# Tuning a minibinder against a CbtA family toxin

The target is a TA system toxin of the CbtA family from Enterobacteriaceae.

Target sequence: MTEEQHHWQTVAGVLLSRHYGLTLNDTDLCEEVCVITMQEAGLRPYEAINDLAEKFDLERIDVNDYQQLSPPISLAHELRVLRELASH

Starting binder sequence: SKYPYRNGSYDAEIKGKKLRITPNHVIFHIKDEELSKELFEKLKEKAKKSKYLKPPVRDPYLKGRGSYPIFIRAKTEEALKEVIEVAEQV

Predicted complex (target, then binder):
Amino acid sequence: MTEEQHHWQTVAGVLLSRHYGLTLNDTDLCEEVCVITMQEAGLRPYEAINDLAEKFDLERIDVNDYQQLSPPISLAHELRVLRELASH
Amino acid sequence: SKYPYRNGSYDAEIKGKKLRITPNHVIFHIKDEELSKELFEKLKEKAKKSKYLKPPVRDPYLKGRGSYPIFIRAKTEEALKEVIEVAEQV
């Protein structure tokens, strides 16, 4: 994988852990071929996580008790991760 | 501990089966295809009779060699207990 593809995978891993409590190894996103395919298709990390959550009926772990819904994560969640990673 | 705390996510093992437990789910990582099919069917049957469990999900193409994962929502302690009981039978 290229550095850009490793970065894509890192961002996906943070989103997966933060919002669903899973690791890359719980999903196909640990596989190089999966990351390369999605990144080259123009799919953003947050979109990939939303696709996994829908496919596997996952529920957000970071929403407050009042909602009882599992809203998809957004570009804003991803941009926050990007900002956090750049500050290191 | 023999049961994970539901305020975070933990890796565990039940009768040789590796799994991750989150506040809302259990994900089994099964290396043997026939064992995965058996566990999936037992979880599916349990979910039909349970007011706590949603049906499990698997994708036989999700991982290549070496894994046949099963995902199941198990948000309540009752649901988690039911999943663990099924896993101990397989």

All structures and binding changes here were predicted by computer, and none was measured in the lab.

## Design 1: S9P, K75R

Mutating the binder with S9P and K75R sharply decreased predicted affinity. Both positions lie in loops: S9 had hydrogen-bonded to the backbone of target G21, and K75 had formed a salt bridge with target E59. Proline cannot donate a hydrogen bond, while arginine keeps the positive charge. The variant could not be placed reliably on the target, so the cause remained unclear. The starting design stayed the incumbent, the best so far.

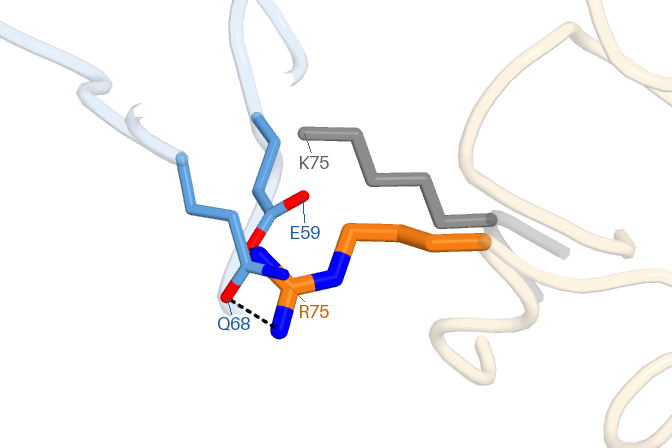
K75R near target E59 and Q68, with the old side chain in gray, the new one in orange and target residues in blue. Throughout, dashed lines are the polar contacts of just the one model drawn; the text goes by what most predictions agree on, which may be fewer bonds.

## Design 2: R6G, N7P, E85D

Predicted affinity fell steeply with R6G, N7P and E85D. Neither the binder's loop residues R6 and N7 nor E85 in its second helix had touched the target consistently, so contacts do not explain the result. Glycine and proline may have reshaped the loop. No dependable complex emerged, and the incumbent stood.

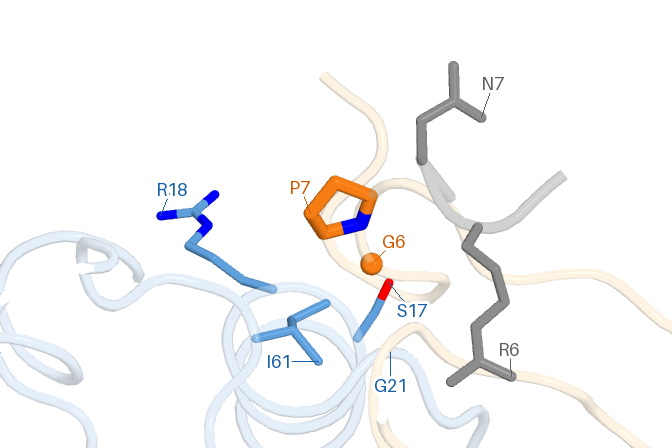
R6G and N7P laid onto the earlier pose, with target S17, R18, G21 and I61.

## Design 3: K37E, K75R, E77Q

K37E, K75R and E77Q together brought a large decrease in predicted affinity and were discarded. The binder's helical residues K37 and E77 had no lasting target contacts, and R75 retained the charge suited to target E59. The binding mode became uncertain, for no reason evident from the contacts.

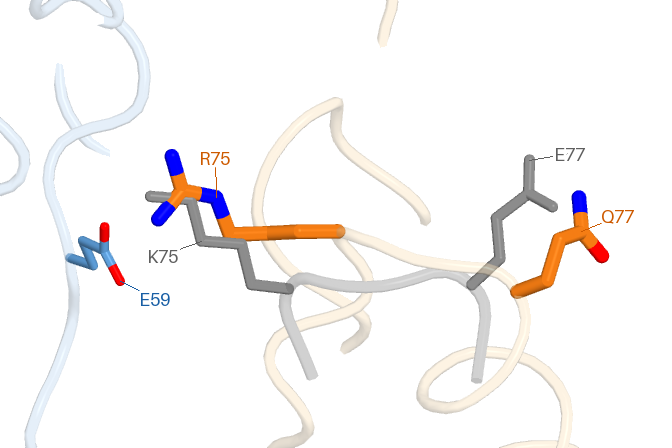
K75R and E77Q laid onto the earlier pose, with target E59.

## Design 4: R20D, L62W, F71L

With R20D, L62W and F71L, predicted affinity dropped far below the incumbent's. R20, on the binder's second strand, had formed a salt bridge with target D26, which aspartate would be expected to repel. Binder L62, in a loop, and F71, on the fourth strand, had both rested against target F56, and their replacements changed the bulk around that ring. Without a trustworthy complex, these effects could not be separated. The mutations were dropped.

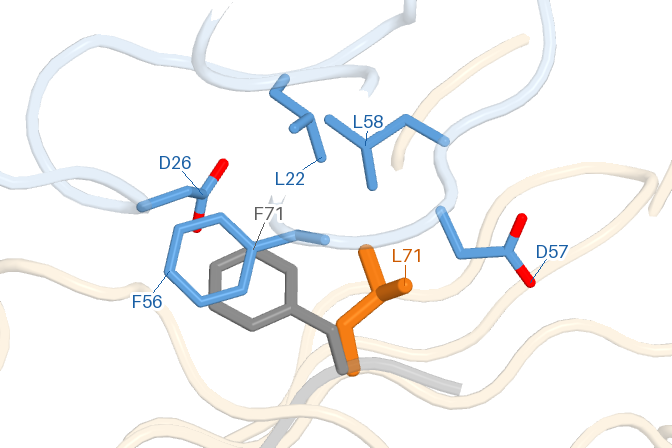
F71L laid onto the earlier pose, with target L22, D26, F56, D57 and L58.

## Design 5: N24A, D59E, R73E

The combination of N24A, D59E and R73E greatly decreased predicted affinity, leaving the incumbent in place. Binder N24, in a loop, had hydrogen-bonded to the backbone of target E59 and R60, which alanine's side chain cannot do. D59E kept the charge facing target K55. R73E, on the fourth strand, put an acid where arginine had bridged target D57 and E59. Repulsion is a plausible cause, although the variant's placement was unreliable.

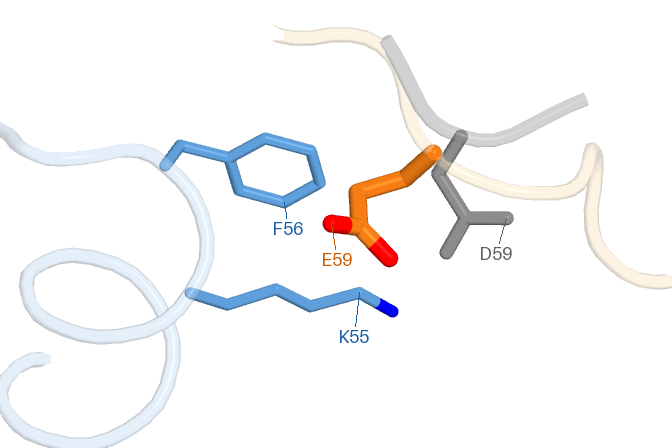
D59E laid onto the earlier pose, with target K55 and F56.

## Design 6: K54R, D59E, K75R

Predicted affinity increased with K54R, D59E and K75R, all in binder loops. K54 had only grazed target D57, whereas arginine, with its longer reach and broad charged tip, formed a salt bridge there. Binder E59 kept the bridge to target K55 but came near the like-charged target D28, and R75 still paired with target E59. The backbone of binder K63 and G64 also gained hydrogen bonds to target E31.

The new salt bridge may have helped, though no mutation was tested alone. Since K75R and D59E had appeared in poorer designs, neither was evidently harmful in every setting. This design became the incumbent.

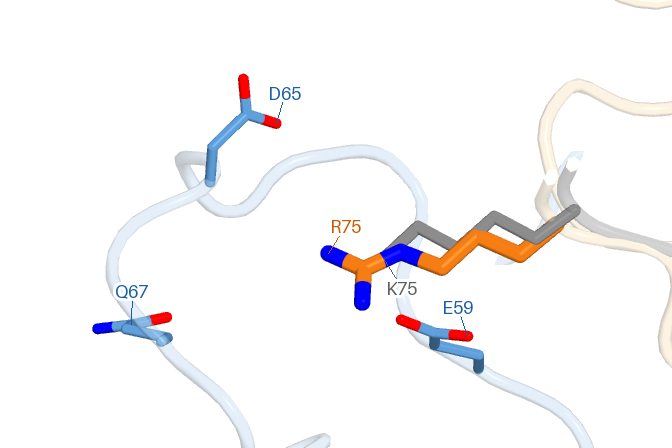
K75R beside target E59, D65 and Q67.

## Design 7: R20E, N24W, G64A

R20E, N24W and G64A caused a steep decrease in predicted affinity and were not kept. Glutamate reversed the binder's charge opposite target D26. Tryptophan put a bulky ring where N24 had bonded to the target backbone, and alanine restricted the loop that reached target E31. Any of these might have contributed, as no credible complex was predicted.

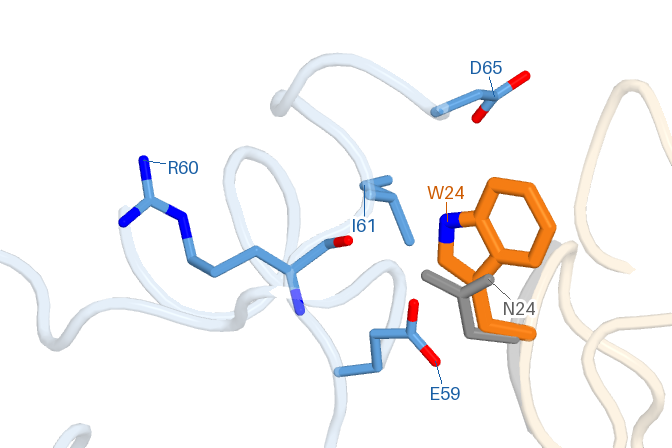
N24W with target E59, R60, I61 and D65.

## Design 8: P23K, N24G, R65F

Introducing P23K, N24G and R65F left predicted affinity much lower, and the incumbent held. Binder P23 had leaned on target I61 while N24 bonded to the nearby backbone, so replacing both probably loosened that loop. In another loop, R65 had hydrogen-bonded to the backbone of target N25 and paired with target D26, roles closed to a phenylalanine ring. The new arrangement could not be modelled with confidence.

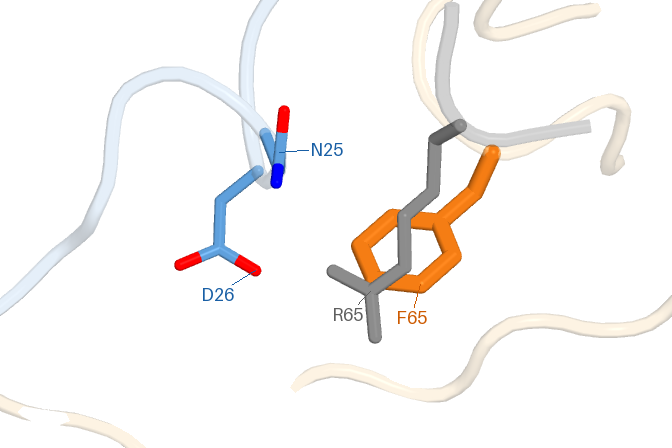
R65F with target N25 and D26.

## Design 9: H29S, V57L, E59D

A large decrease in predicted affinity followed H29S, V57L and E59D. H29, on the binder's third strand, had hydrogen-bonded to target D26, perhaps beyond serine's reach. V57L enlarged a loop side chain touching target F56, and E59D restored the starting residue opposite target K55. The variant's position was too uncertain to assign blame, and it was set aside.

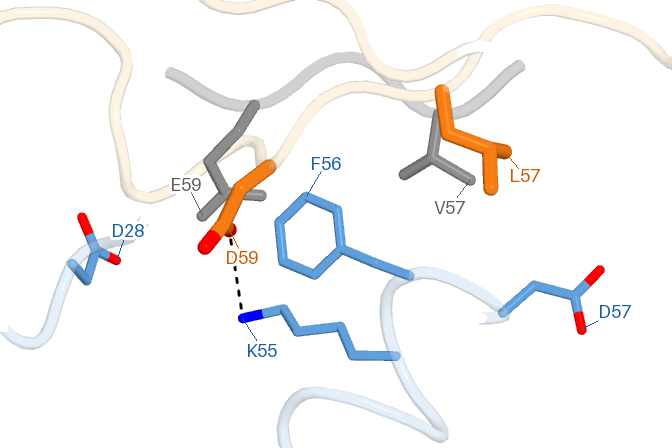
E59D and V57L with target D28, K55, F56 and D57.

## Design 10: I27V, E59K, R75L

The binder carrying I27V, E59K and R75L had far lower predicted affinity than the incumbent, which remained. I27V trimmed a third-strand side chain touching target L22. E59K set a positive charge against target K55, and R75L removed a partner of target E59. The charge changes are the likelier culprits, but there was no reliable complex to check.

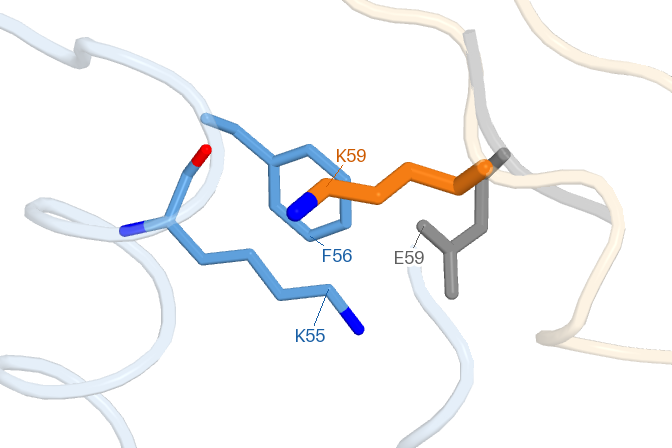
E59K laid onto the earlier pose, with target K55 and F56.

## Design 11: H25N, I27V

H25N and I27V, both on the binder's third strand, greatly increased predicted affinity. H25 had lain against target L58 and E59 and hydrogen-bonded to the backbone of E59. Asparagine kept these contacts and added a bond to the backbone of target Y20. Its compact amide can both donate and accept hydrogen bonds, which may suit it to linking separate stretches of backbone.

Binder V27 touched target D26, where isoleucine had touched L22. Binder R20 now met target L22 and R73 bonded to the backbone of target L58, while S9 lost its bond to target G21. The pair shared the credit and was carried into the new incumbent.

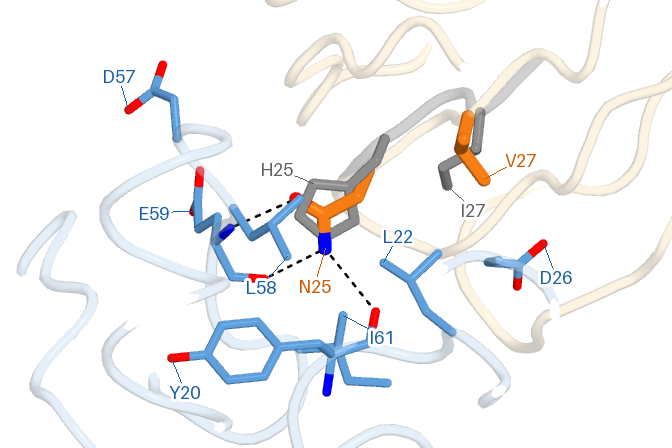
H25N and I27V among target Y20, L22, D26, D57, L58, E59 and I61.

## Design 12: S9P, N25H, R54K

Predicted affinity decreased sharply with S9P, N25H and R54K, so the incumbent stayed. Binder P9 touched target G21 just as serine had. Restoring H25, however, removed the bond to target Y20, and restoring K54 removed the salt bridge to target D57. This supports the value of those interactions without showing which mattered more.

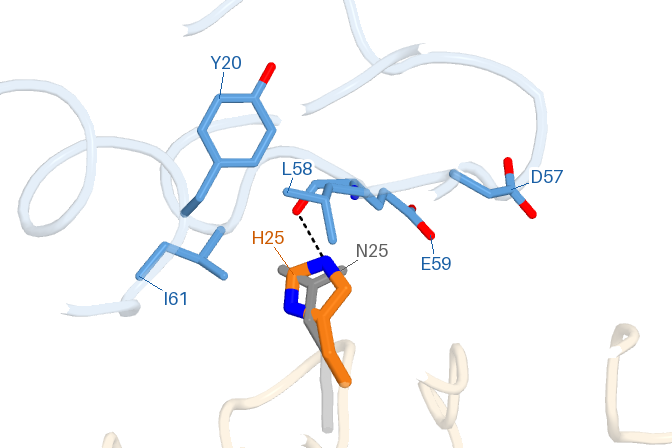
N25H with target Y20, D57, L58, E59 and I61.

## Design 13: N24S, L62G, R75K

N24S, L62G and R75K left predicted affinity essentially unchanged and were not adopted. Binder S24 still touched target E59 but lost asparagine's contacts with R60 and I61. G62 gave up leucine's contacts with target T27 and D28, while K75 preserved the salt bridge to target E59. Binder N25 exchanged its backbone partner, target Y20, for D57. That rearrangement may have offset the losses, or the lost contacts may have contributed little.

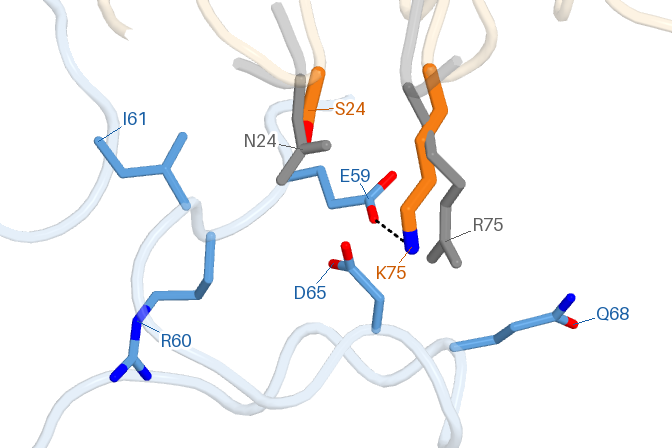
R75K and N24S with target E59, R60, I61, D65 and Q68.

## Design 14: F71L, R75M

Pairing F71L with R75M produced a steep decrease in predicted affinity. Binder F71 had nestled against target L22 and F56, a hydrophobic patch that leucine may cover less well. Methionine could not keep R75's salt bridge to target E59. No convincing complex was predicted, and the incumbent was retained.

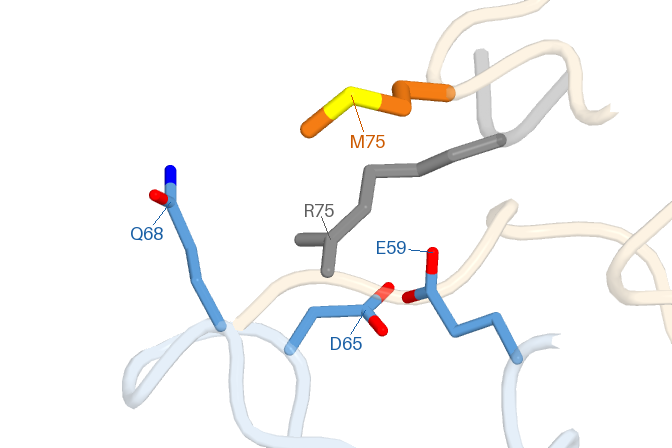
R75M laid onto the earlier pose, with target E59, D65 and Q68.

## Design 15: S9P, K37E, G64V

With S9P, K37E and G64V, predicted affinity increased. Binder P9 stayed against target G21, and E37 remained without a steady contact. The backbone bonds from binder K63 and G64 to target E31 disappeared, but V64 settled against target T27 and D28, taking over from L62, and binder R65 reached target C30. Valine's branched side chain may have seated this loop better, though its effect was not isolated. All three mutations entered the incumbent.

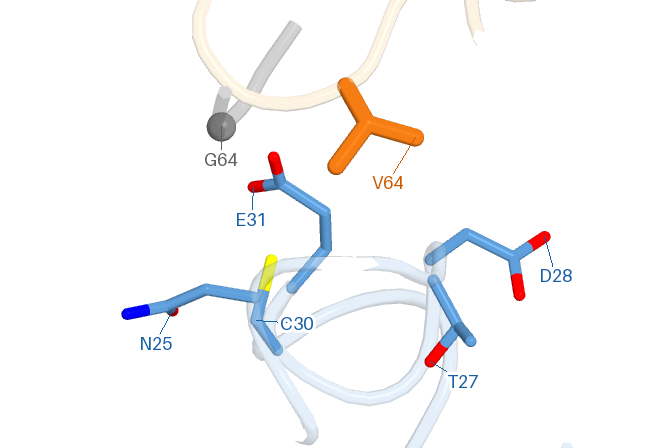
G64V with target N25, T27, D28, C30 and E31, the old binder laid onto the new pose.

## Design 16: R20E, N24G, R73K

Predicted affinity decreased greatly with R20E, N24G and R73K, and they were discarded. Binder R20 had touched target G21, L22, T23 and D26, whereas glutamate held none of them, probably repelled by D26. G24 merely brushed target I61 and lost the bond to R60. K73 kept the salt bridge to target D57 but lost the one to E59 and the backbone bond to L58, suggesting that arginine's wider tip spans this site better.

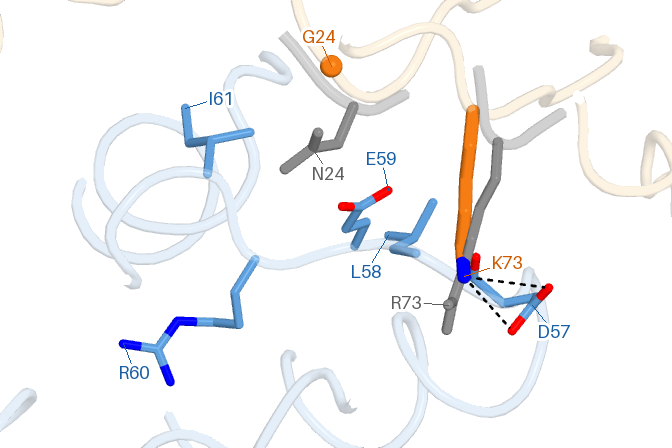
R73K and N24G with target D57, L58, E59, R60 and I61.

## What the predictions favor

Design 15 was the best overall, with a confidently modelled interface and far higher predicted affinity than the start. It carried S9P, H25N, I27V, K37E, K54R, D59E, G64V and K75R.

Final binder sequence: SKYPYRNGPYDAEIKGKKLRITPNNVVFHIKDEELSEELFEKLKEKAKKSKYLRPPVREPYLKVRGSYPIFIRARTEEALKEVIEVAEQV

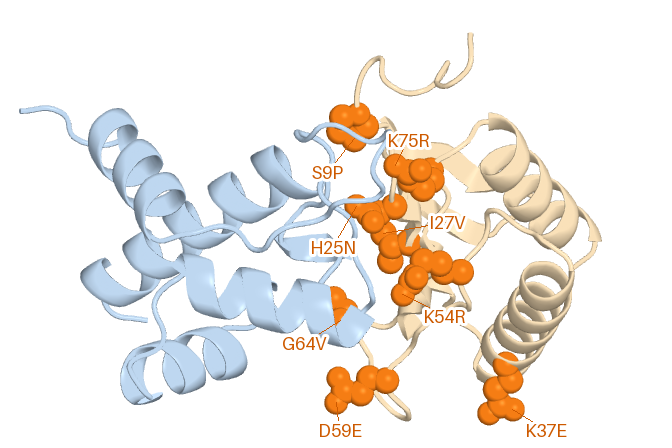
The final complex, with the target in pale blue, the binder in pale orange and the mutated side chains as orange spheres.

The predictions favor positive charges facing the target's acids: binder R20 at D26, R54 at D57, R73 across D57 and E59, and arginine or lysine at position 75 beside E59. Target K55 is best met by an acid at binder position 59. Exposed target backbone around Y20 and E59 suits the binder's compact N25, which was favored together with V27, while a small polar residue such as asparagine or serine fits position 24.

Nonpolar contacts complete the modelled interface, with binder F71 against target L22, F56 and L58, V57 against F56, P23 against I61, and V64 against T27 and D28. The changes to avoid are acids at binder positions 20 and 73, lysine at 59, an uncharged residue at 75 and leucine at 71. Each appeared only in designs with much lower predicted affinity, though always alongside other mutations.